# Editing a nanobody against a DUF306 domain-containing protein

The target, a DUF306 domain-containing protein from Halobacteriovoraceae: MKFLILGLTLLASLNASAQYKAADLKGTYTVQGVGFPYVATFKLFNLSGLPVVSFTEELEGKLNCKGMYSVSYGTQVDITMYCGDISFNEAYQKFMSDVEPDFTQVVDLKGVTPEQLNSRFVAPVKSSLYDNVELSFEFVKSK

The starting nanobody, numbered sequentially along its chain: DVQLQASGGGSVQAGGSLRLSCVASQNIADFKTVGWYRQVPGSQRERVALIVFDIEFFAGSVEGRFTISRDNAKNSIYLQMNNLKPEDSAVYYCRAQGSKRYWGQGTQVTVSS

Co-folded model of the target and the binder:
């Protein structure tokens, strides 16, 4: 009867309860589209107490951005980006002055376990770059 | 600035077809997102169809009746509208988006019973 109790669907549901803070997400992620040709790099770190992010889109080298990130409800990652040849201080000043971002993203980490977060996972993303339609991306964390 | 020029609107009886075209002033291959929206007076502008990378999205009300395409060589986006219904009557706008968003001027579609 162990196999009925250990139903794979039940174990997957238990992993959906993992909760994260901004500090848990620090690192470098290579990001690829699931089913479409997209590649980017995100670097998340703490800069003078601020959770900051840099973003480079590698497909055409068109976007090079800096911004801020935060975590809501333990699983929702909110990202606000300013693009161009700017410093983190300039991006922060734009953020604090309510300058309209070049884009925003929401990454949904529901169902991503801590082990997956530190290696490889797929997550849905809504980005203003795509009119907030939901697309799936694969994240691979490195050092 | 990128300019988008939408055309192909007009009046048609229910069950008819129209093809909308949108020509961009620069290379639309640079835009990851292109598509069509529509607006009826007194309502918010609604998404009709998008191409995001190579993925197509349609509003539920038009799925199976409308198709979307892009021709990067002609800097053009198309919306083929078949089996038109009176509720499809609206001003249709094309959109192109990369790091910035651009809208075309509208083209009126009127479908009579």
């Amino acid at each position: 009867m162990k196999f009925l109790i250990l139903g794979l669907t039940l174990l997957a549901s238990l992993n959906a309860s993992a909760q994260y803070k901004a500090a848990d997400l620090k690192g470098t992620y290579t990001v690829q589209g699931v089913g479409f040709p997209y590649v980017a790099t995100f670097k998340l770190f703490n800069l003078s107490g601020l959770p900051v992010v840099s973003f480079t889109e590698e497909l055409e080298g068109k976007l090079n951005c800096k911004g801020m990130y935060s975590v809501s409800y333990g699983t929702q990652v909110d990202i606000t980006m300013y693009c161009g040849d700017i410093s983190f201080n300039e991006a922060y000043q734009k953020f604090m002055s309510d300058v309209e971002p070049d884009f925003t993203q929401v990454v949904d980490l529901k169902g991503v376990t801590p082990e997956q977060l530190n290696s490889r996972f797929v997550a849905p993303v809504k980005s203003s770059l795509y009119d907030n339609v939901e697309l799936s991306f694969e994240f691979v964390k490195s050092k | 600035d990128v300019q988008l020029q939408a055309s192909g609107g007009g009046s048609v009886q229910a069950g008819g077809s129209l093809r909308l075209s949108c020509v961009a002033s620069q290379n639309i291959a640079d835009f990851k997102t292109v598509g069509w929206y529509r607006q009826v007076p007194g309502s918010q502008r609604e998404r009709v169809a998008l191409i995001v990378f190579d993925i197509e999205f349609f509003a539920g009300s038009v799925e199976g009746r409308f198709t979307i395409s892009r021709d990067n060589a002609k800097n053009s986006i198309y919306l083929q509208m078949n089996n038109l219904k009176p509720e499809d009557s609206a001003v249709y706008y094309c959109r192109a988006q990369g790091s910035k968003r651009y809208w075309g001027q509208g083209t009126q579609v009127t479908v009579s019973s």

All structures and binding changes here were computed by a model, not measured.

## V52W

Binder V52, in CDR2, packed against target Y130. Under V52W, predicted affinity went down. The variant had no reliable pose, but tryptophan was plausibly too bulky for this spot.

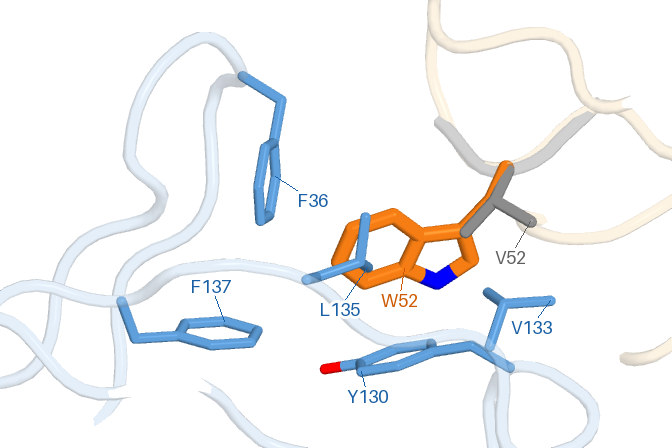
V52W overlaid on the baseline pose near target F36, Y130 and V133, with the old side chain gray, the new one orange and the target blue. Here and below, any dashes link polar atoms that lie close in one sampled model; the text goes by what most predictions agree on, which may be fewer bonds.

## F53V+D54F

In CDR2, F53 lay against target F36, Y38 and Y130, while D54 only grazed target G35 and F36. The model suggested that F53V+D54F hindered recognition. It could not place the binder with confidence, though losing the ring at 53 was a plausible cause.

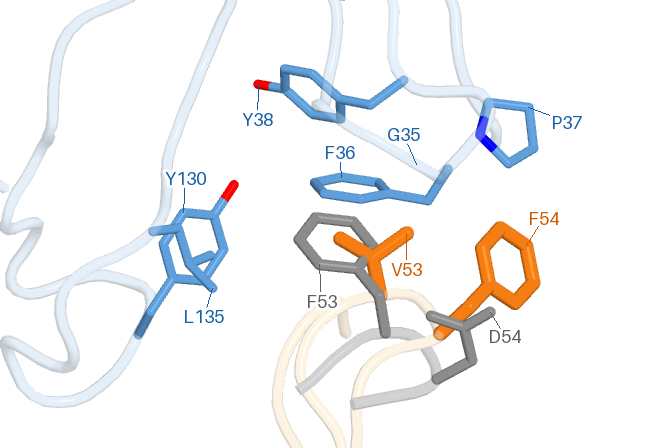
F53V+D54F beside target G35, F36, Y38 and Y130.

## G98V

Binder G98, in CDR3, brushed target L129. According to the prediction, G98V made the binder no better or worse at holding the target. Valine added no real packing, and binder Q97 lost its hydrogen bond to the target L129 backbone. Glycine stayed.

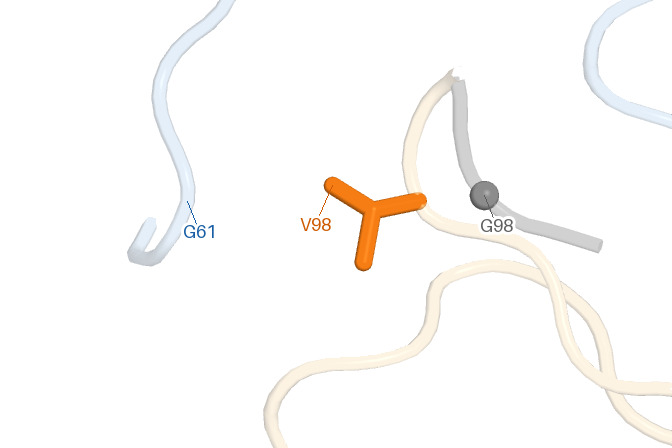
G98V near target G61.

## K32P+I55A+R95L

K32 in CDR1 and R95 in CDR3 formed salt bridges with target E57 and D131, respectively, and I55 in CDR2 packed on target F36. On this prediction, K32P+I55A+R95L would make binding weaker. No dependable pose emerged. Removing charge partners and trimming a hydrophobic contact could each have contributed.

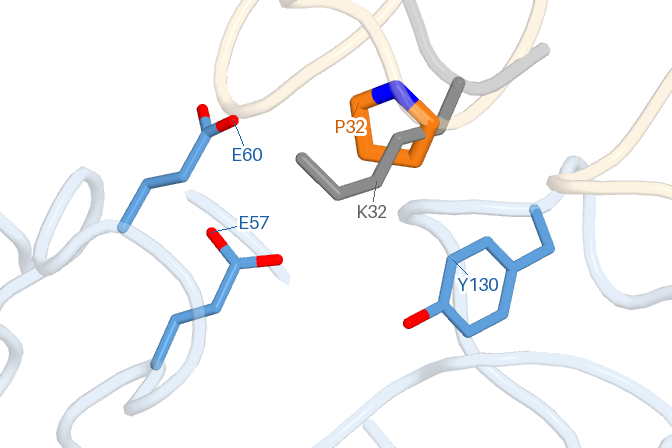
K32P near target E57, E60 and Y130.

## T33S

Binder T33, in CDR1, hydrogen-bonded to the backbone of target L129. Due to T33S, the modelled interaction was reinforced, and this variant became the baseline.

Serine packed on target Y130 and hydrogen-bonded to D131. Binder K32, L50 and V52 gained packing along the same target loop, although R47 lost its salt bridge to target D131 and Q97 its bond to target L129. Dropping a methyl group perhaps let the loop settle closer.

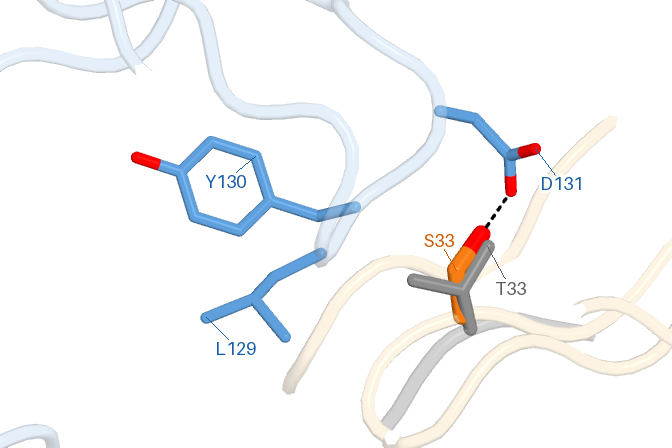
T33S beside target L129, Y130 and D131.

## Q97V

Binder Q97, in CDR3, hydrogen-bonded to the target S128 backbone and packed on L129. Under Q97V, predicted affinity held steady. Valine gave up that bond but packed on target L129 and D131, while binder R101 bonded to the target D102 backbone and binder L50 left target D131. These changes apparently cancelled, and glutamine stayed.

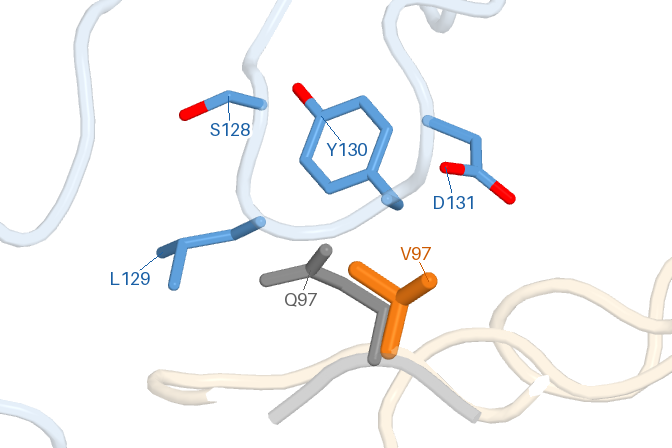
Q97V beside target S128, L129 and D131.

## L50Y

Binder L50, in CDR2, rested against target D131. The model suggested that L50Y hindered recognition. With the pose uncertain, crowding by the larger ring was only a guess at the cause.

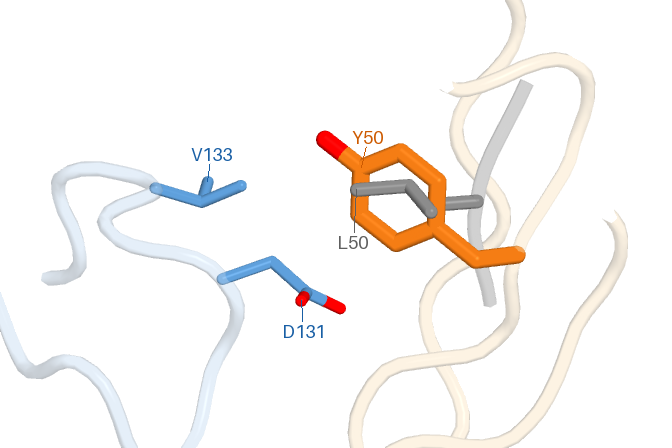
L50Y near target D131 and V133.

## I55N+S99D

Binder I55 packed on target F36, and S99 in CDR3 lightly touched target L63 and D102. According to the prediction, I55N+S99D made the binder worse at holding the target. No trustworthy pose resulted. Asparagine may have suited the aromatic neighbour poorly, or aspartate may have been repelled by nearby acids.

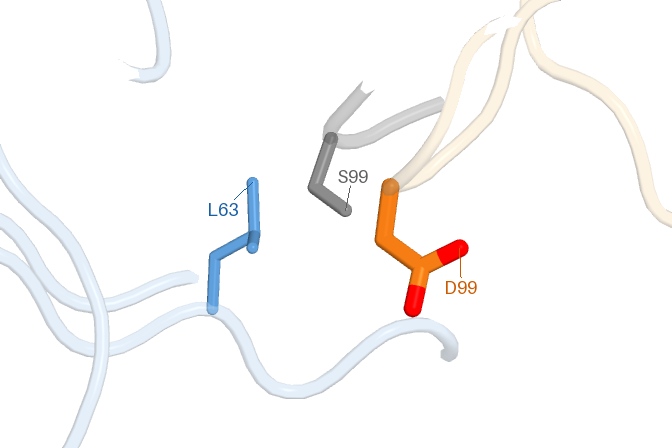
S99D near target L63.

## K32E

Binder K32 formed a salt bridge with target E57 and packed on L129. On this prediction, K32E would make binding weaker. Glutamate put a negative charge beside target E57, probably turning attraction into repulsion. Binder S33 also lost its contacts with target Y130 and D131.

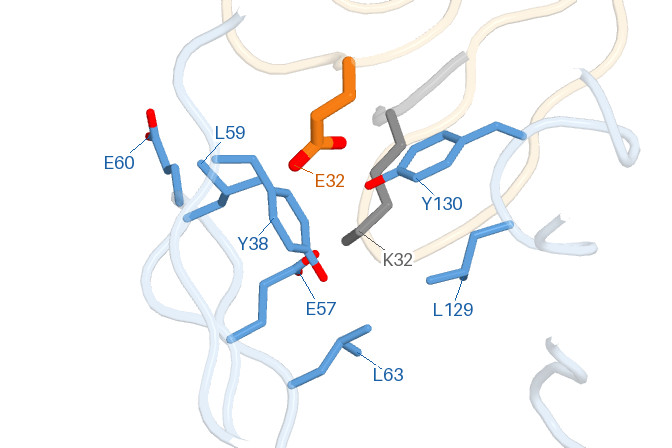
K32E near target E57, E60 and L129.

## D30H+K32Y

Binder D30, in CDR1, had no lasting contact, while K32 paired with target E57 and touched L129. Due to D30H+K32Y, the predicted interaction was strengthened, and both edits entered the baseline.

H30 packed on target E60. Y32 hydrogen-bonded to target E57 and packed against it and L59, E60, L63 and L129. Binder F31 and S99 also engaged target E60. The salt bridge was thus replaceable. Tyrosine's broad ring and the removal of an acid near E60 may both have helped.

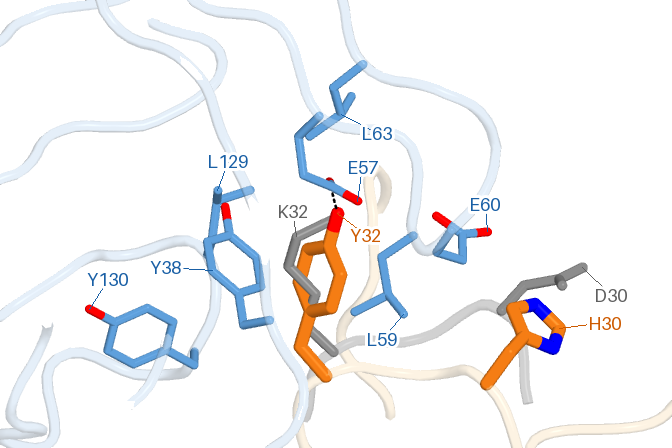
D30H+K32Y among target E57, L59, E60, L63 and L129.

## V52A+I55K+S99L

Binder V52 packed on target Y130 and V133, and I55 on target F36. Binder S99 hydrogen-bonded to target E60 and touched L63. Under V52A+I55K+S99L, predicted affinity rose sharply, and all three edits joined the baseline.

A52 kept contact with target Y130, K55 lay across target G35, F36 and L135, and L99 packed on target L63 and C83. Binder R47 regained its salt bridge to target D131, and S33 switched back to bonding with the target L129 backbone. Wider nonpolar contact, including lysine's long hydrocarbon stem, probably helped, but no edit could be credited alone.

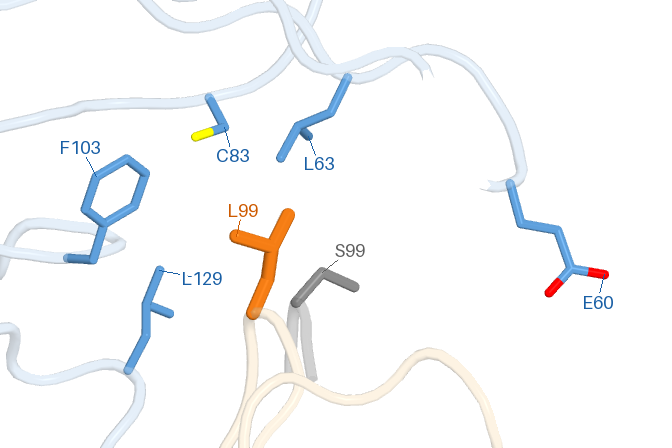
S99L near target E60, L63 and C83.

## F57Y

Binder F57, in CDR2, packed on target V133 and L135. The model suggested that F57Y had little effect on recognition. Tyrosine kept target V133 and exchanged the L135 contact for a hydrogen bond to the E134 backbone, seemingly an even trade. Phenylalanine stayed.

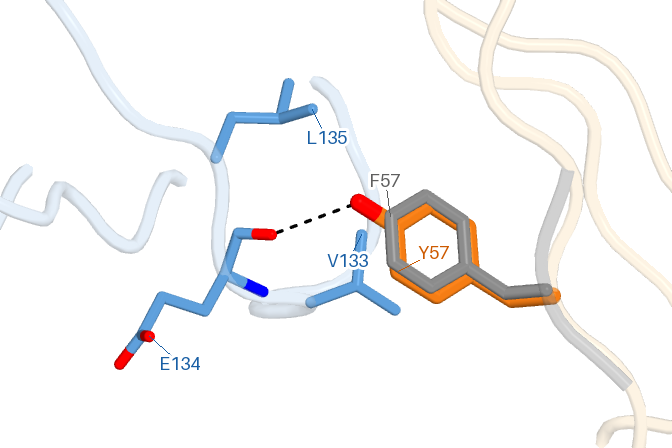
F57Y beside target V133, E134 and L135.

## F53L

Binder F53 sat among target F36, Y38, Y130 and L135. According to the prediction, F53L made the binder worse at holding the target. Leucine kept target F36 and Y130 and reached F137, but lost Y38 and L135. Hydrophobicity alone seemed insufficient in this aromatic cluster.

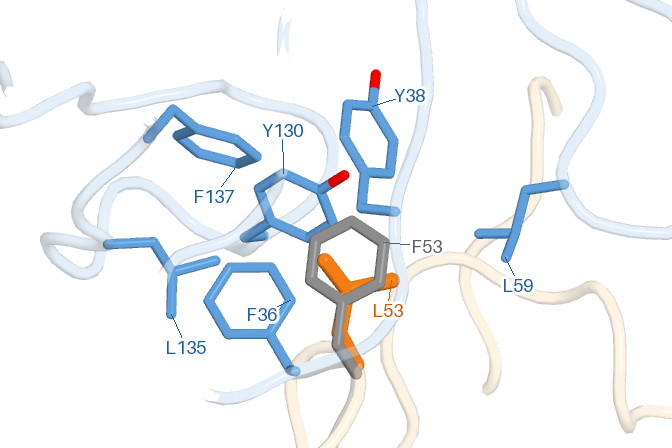
F53L among target F36, Y38, Y130 and F137.

## F53E

The baseline still had F53 against target F36, Y38, Y130 and L135. On this prediction, F53E would make binding weaker. Glutamate touched target F36 and hydrogen-bonded to Y130, but lost Y38 and L135. The bond probably could not repay losing a ring and placing a charge in nonpolar surroundings.

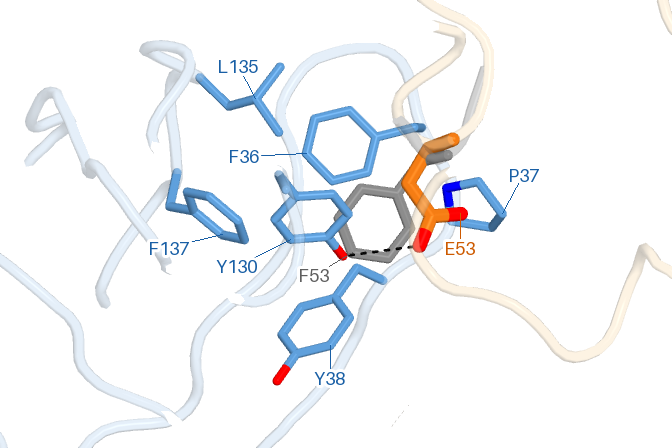
F53E among target F36, Y38 and Y130.

## I28L+K55L+Q97R

Binder I28, in CDR1, made no persistent contact. K55 covered target G35, F36 and L135, and Q97 packed on target L129. Due to I28L+K55L+Q97R, the modelled interaction was severely undermined.

L28 stayed out of contact, and R97 kept target L129 while bonding to the D102 backbone. L55 touched only target F36, which binder D54 no longer contacted. The shorter reach at 55 was a likely contributor, though it was not tested alone.

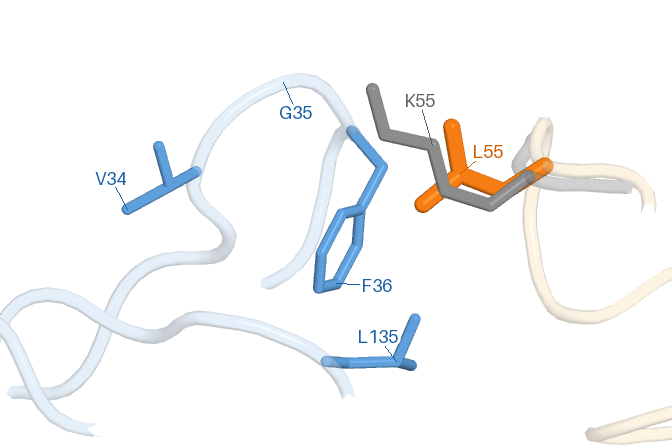
K55L near target G35, F36 and L135.

## Y32H+A52V+L99V

Binder Y32 hydrogen-bonded to target E57 and packed on L129, A52 touched target Y130, and L99 met target L63 and C83. Under Y32H+A52V+L99V, predicted affinity fell steeply.

H32 and V52 preserved those contacts, but V99 touched target L63 and D102 without reaching C83. Binder R47 lost its salt bridge to target D131, and binder Y37 its packing there. Shortening 99 or enlarging 52 may have shifted the fit.

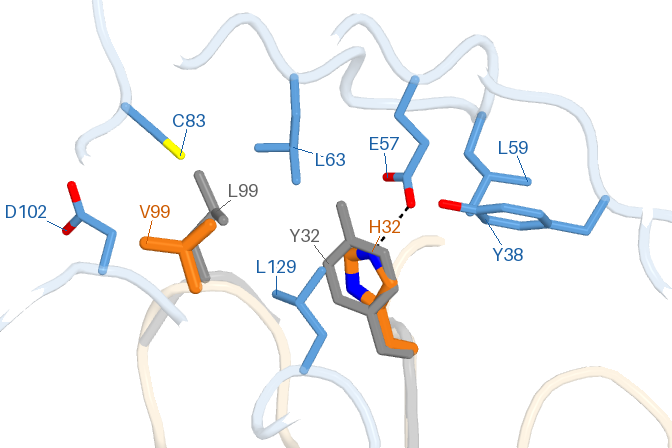
Y32H+L99V near target E57, L63, C83 and L129.

## F57L+L99G

Binder F57 rested on target V133 and L135, and L99 on target L63 and C83. The model suggested that F57L+L99G greatly hindered recognition. L57 retained only target V133, while G99 scarcely reached target L63 and D102. Both edits removed nonpolar surface, which likely explained the drop.

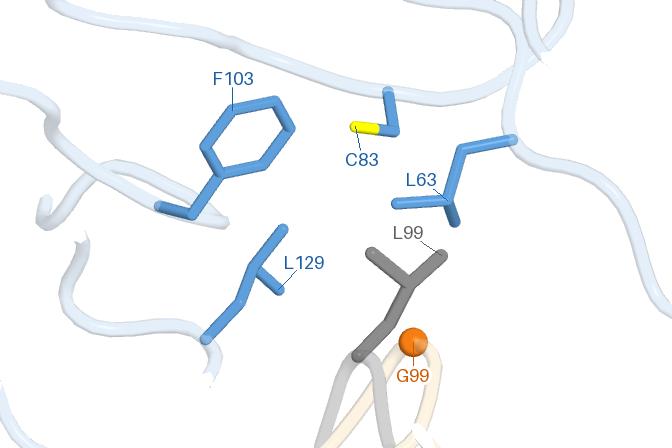
L99G near target L63 and C83.

## F53H

Binder F53 contacted target F36, Y38, Y130 and L135. According to the prediction, F53H left the binder about as good at holding the target. Histidine lost target L135 but kept F36, Y38 and Y130, and hydrogen-bonded to Y130. Unlike leucine and glutamate, it preserved the Y38 contact, suggesting that a flat aromatic ring was what mattered. Phenylalanine stayed.

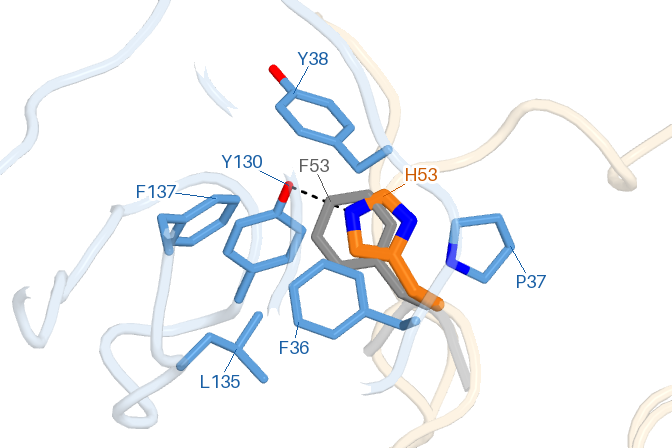
F53H among target F36, Y38 and Y130.

## What the target wants from a binder

The best design carried D30H+K32Y+T33S+V52A+I55K+S99L. It had a confidently modelled interface and was predicted to bind far better than the start.

Its sequence: DVQLQASGGGSVQAGGSLRLSCVASQNIAHFYSVGWYRQVPGSQRERVALIAFDKEFFAGSVEGRFTISRDNAKNSIYLQMNNLKPEDSAVYYCRAQGLKRYWGQGTQVTVSS

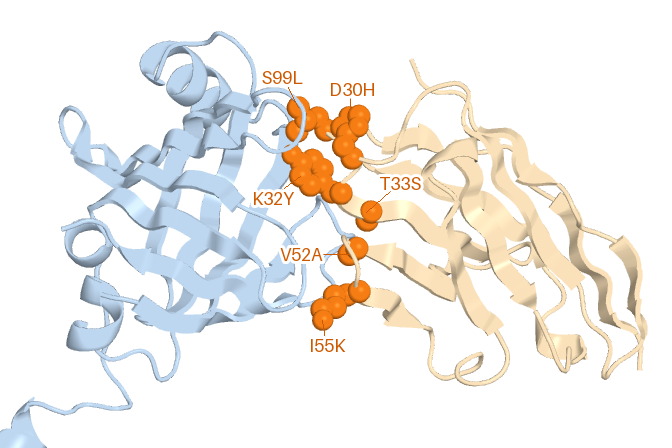
The final complex, with the target pale blue, the binder pale orange and the side chains changed from the start as orange spheres.

Along the target loop from L129 to V133, the predictions favored serine at binder 33, leucine at 50 and, as part of a combined edit, alanine at 52. Framework Y37 and R47, with R95 in CDR3, held target D131. Binder Q97 touched target L129 but tolerated valine.

On the target's aromatic cluster and neighbouring nonpolar surface, they favored rings: phenylalanine or histidine at binder 53, and phenylalanine or tyrosine at 57. They also favored lysine at 55 lying across target F36 and L135, leucine at 99 reaching target L63 and C83, and histidine at 30 and tyrosine at 32 facing target E60 and E57. These last four preferences rested on combined edits.

The predictions argued against large rings at binder 50 or 52, an acid at 32 and a non-aromatic residue at 53. Less certainly, they also disfavored shorter side chains at 55, 57 and 99.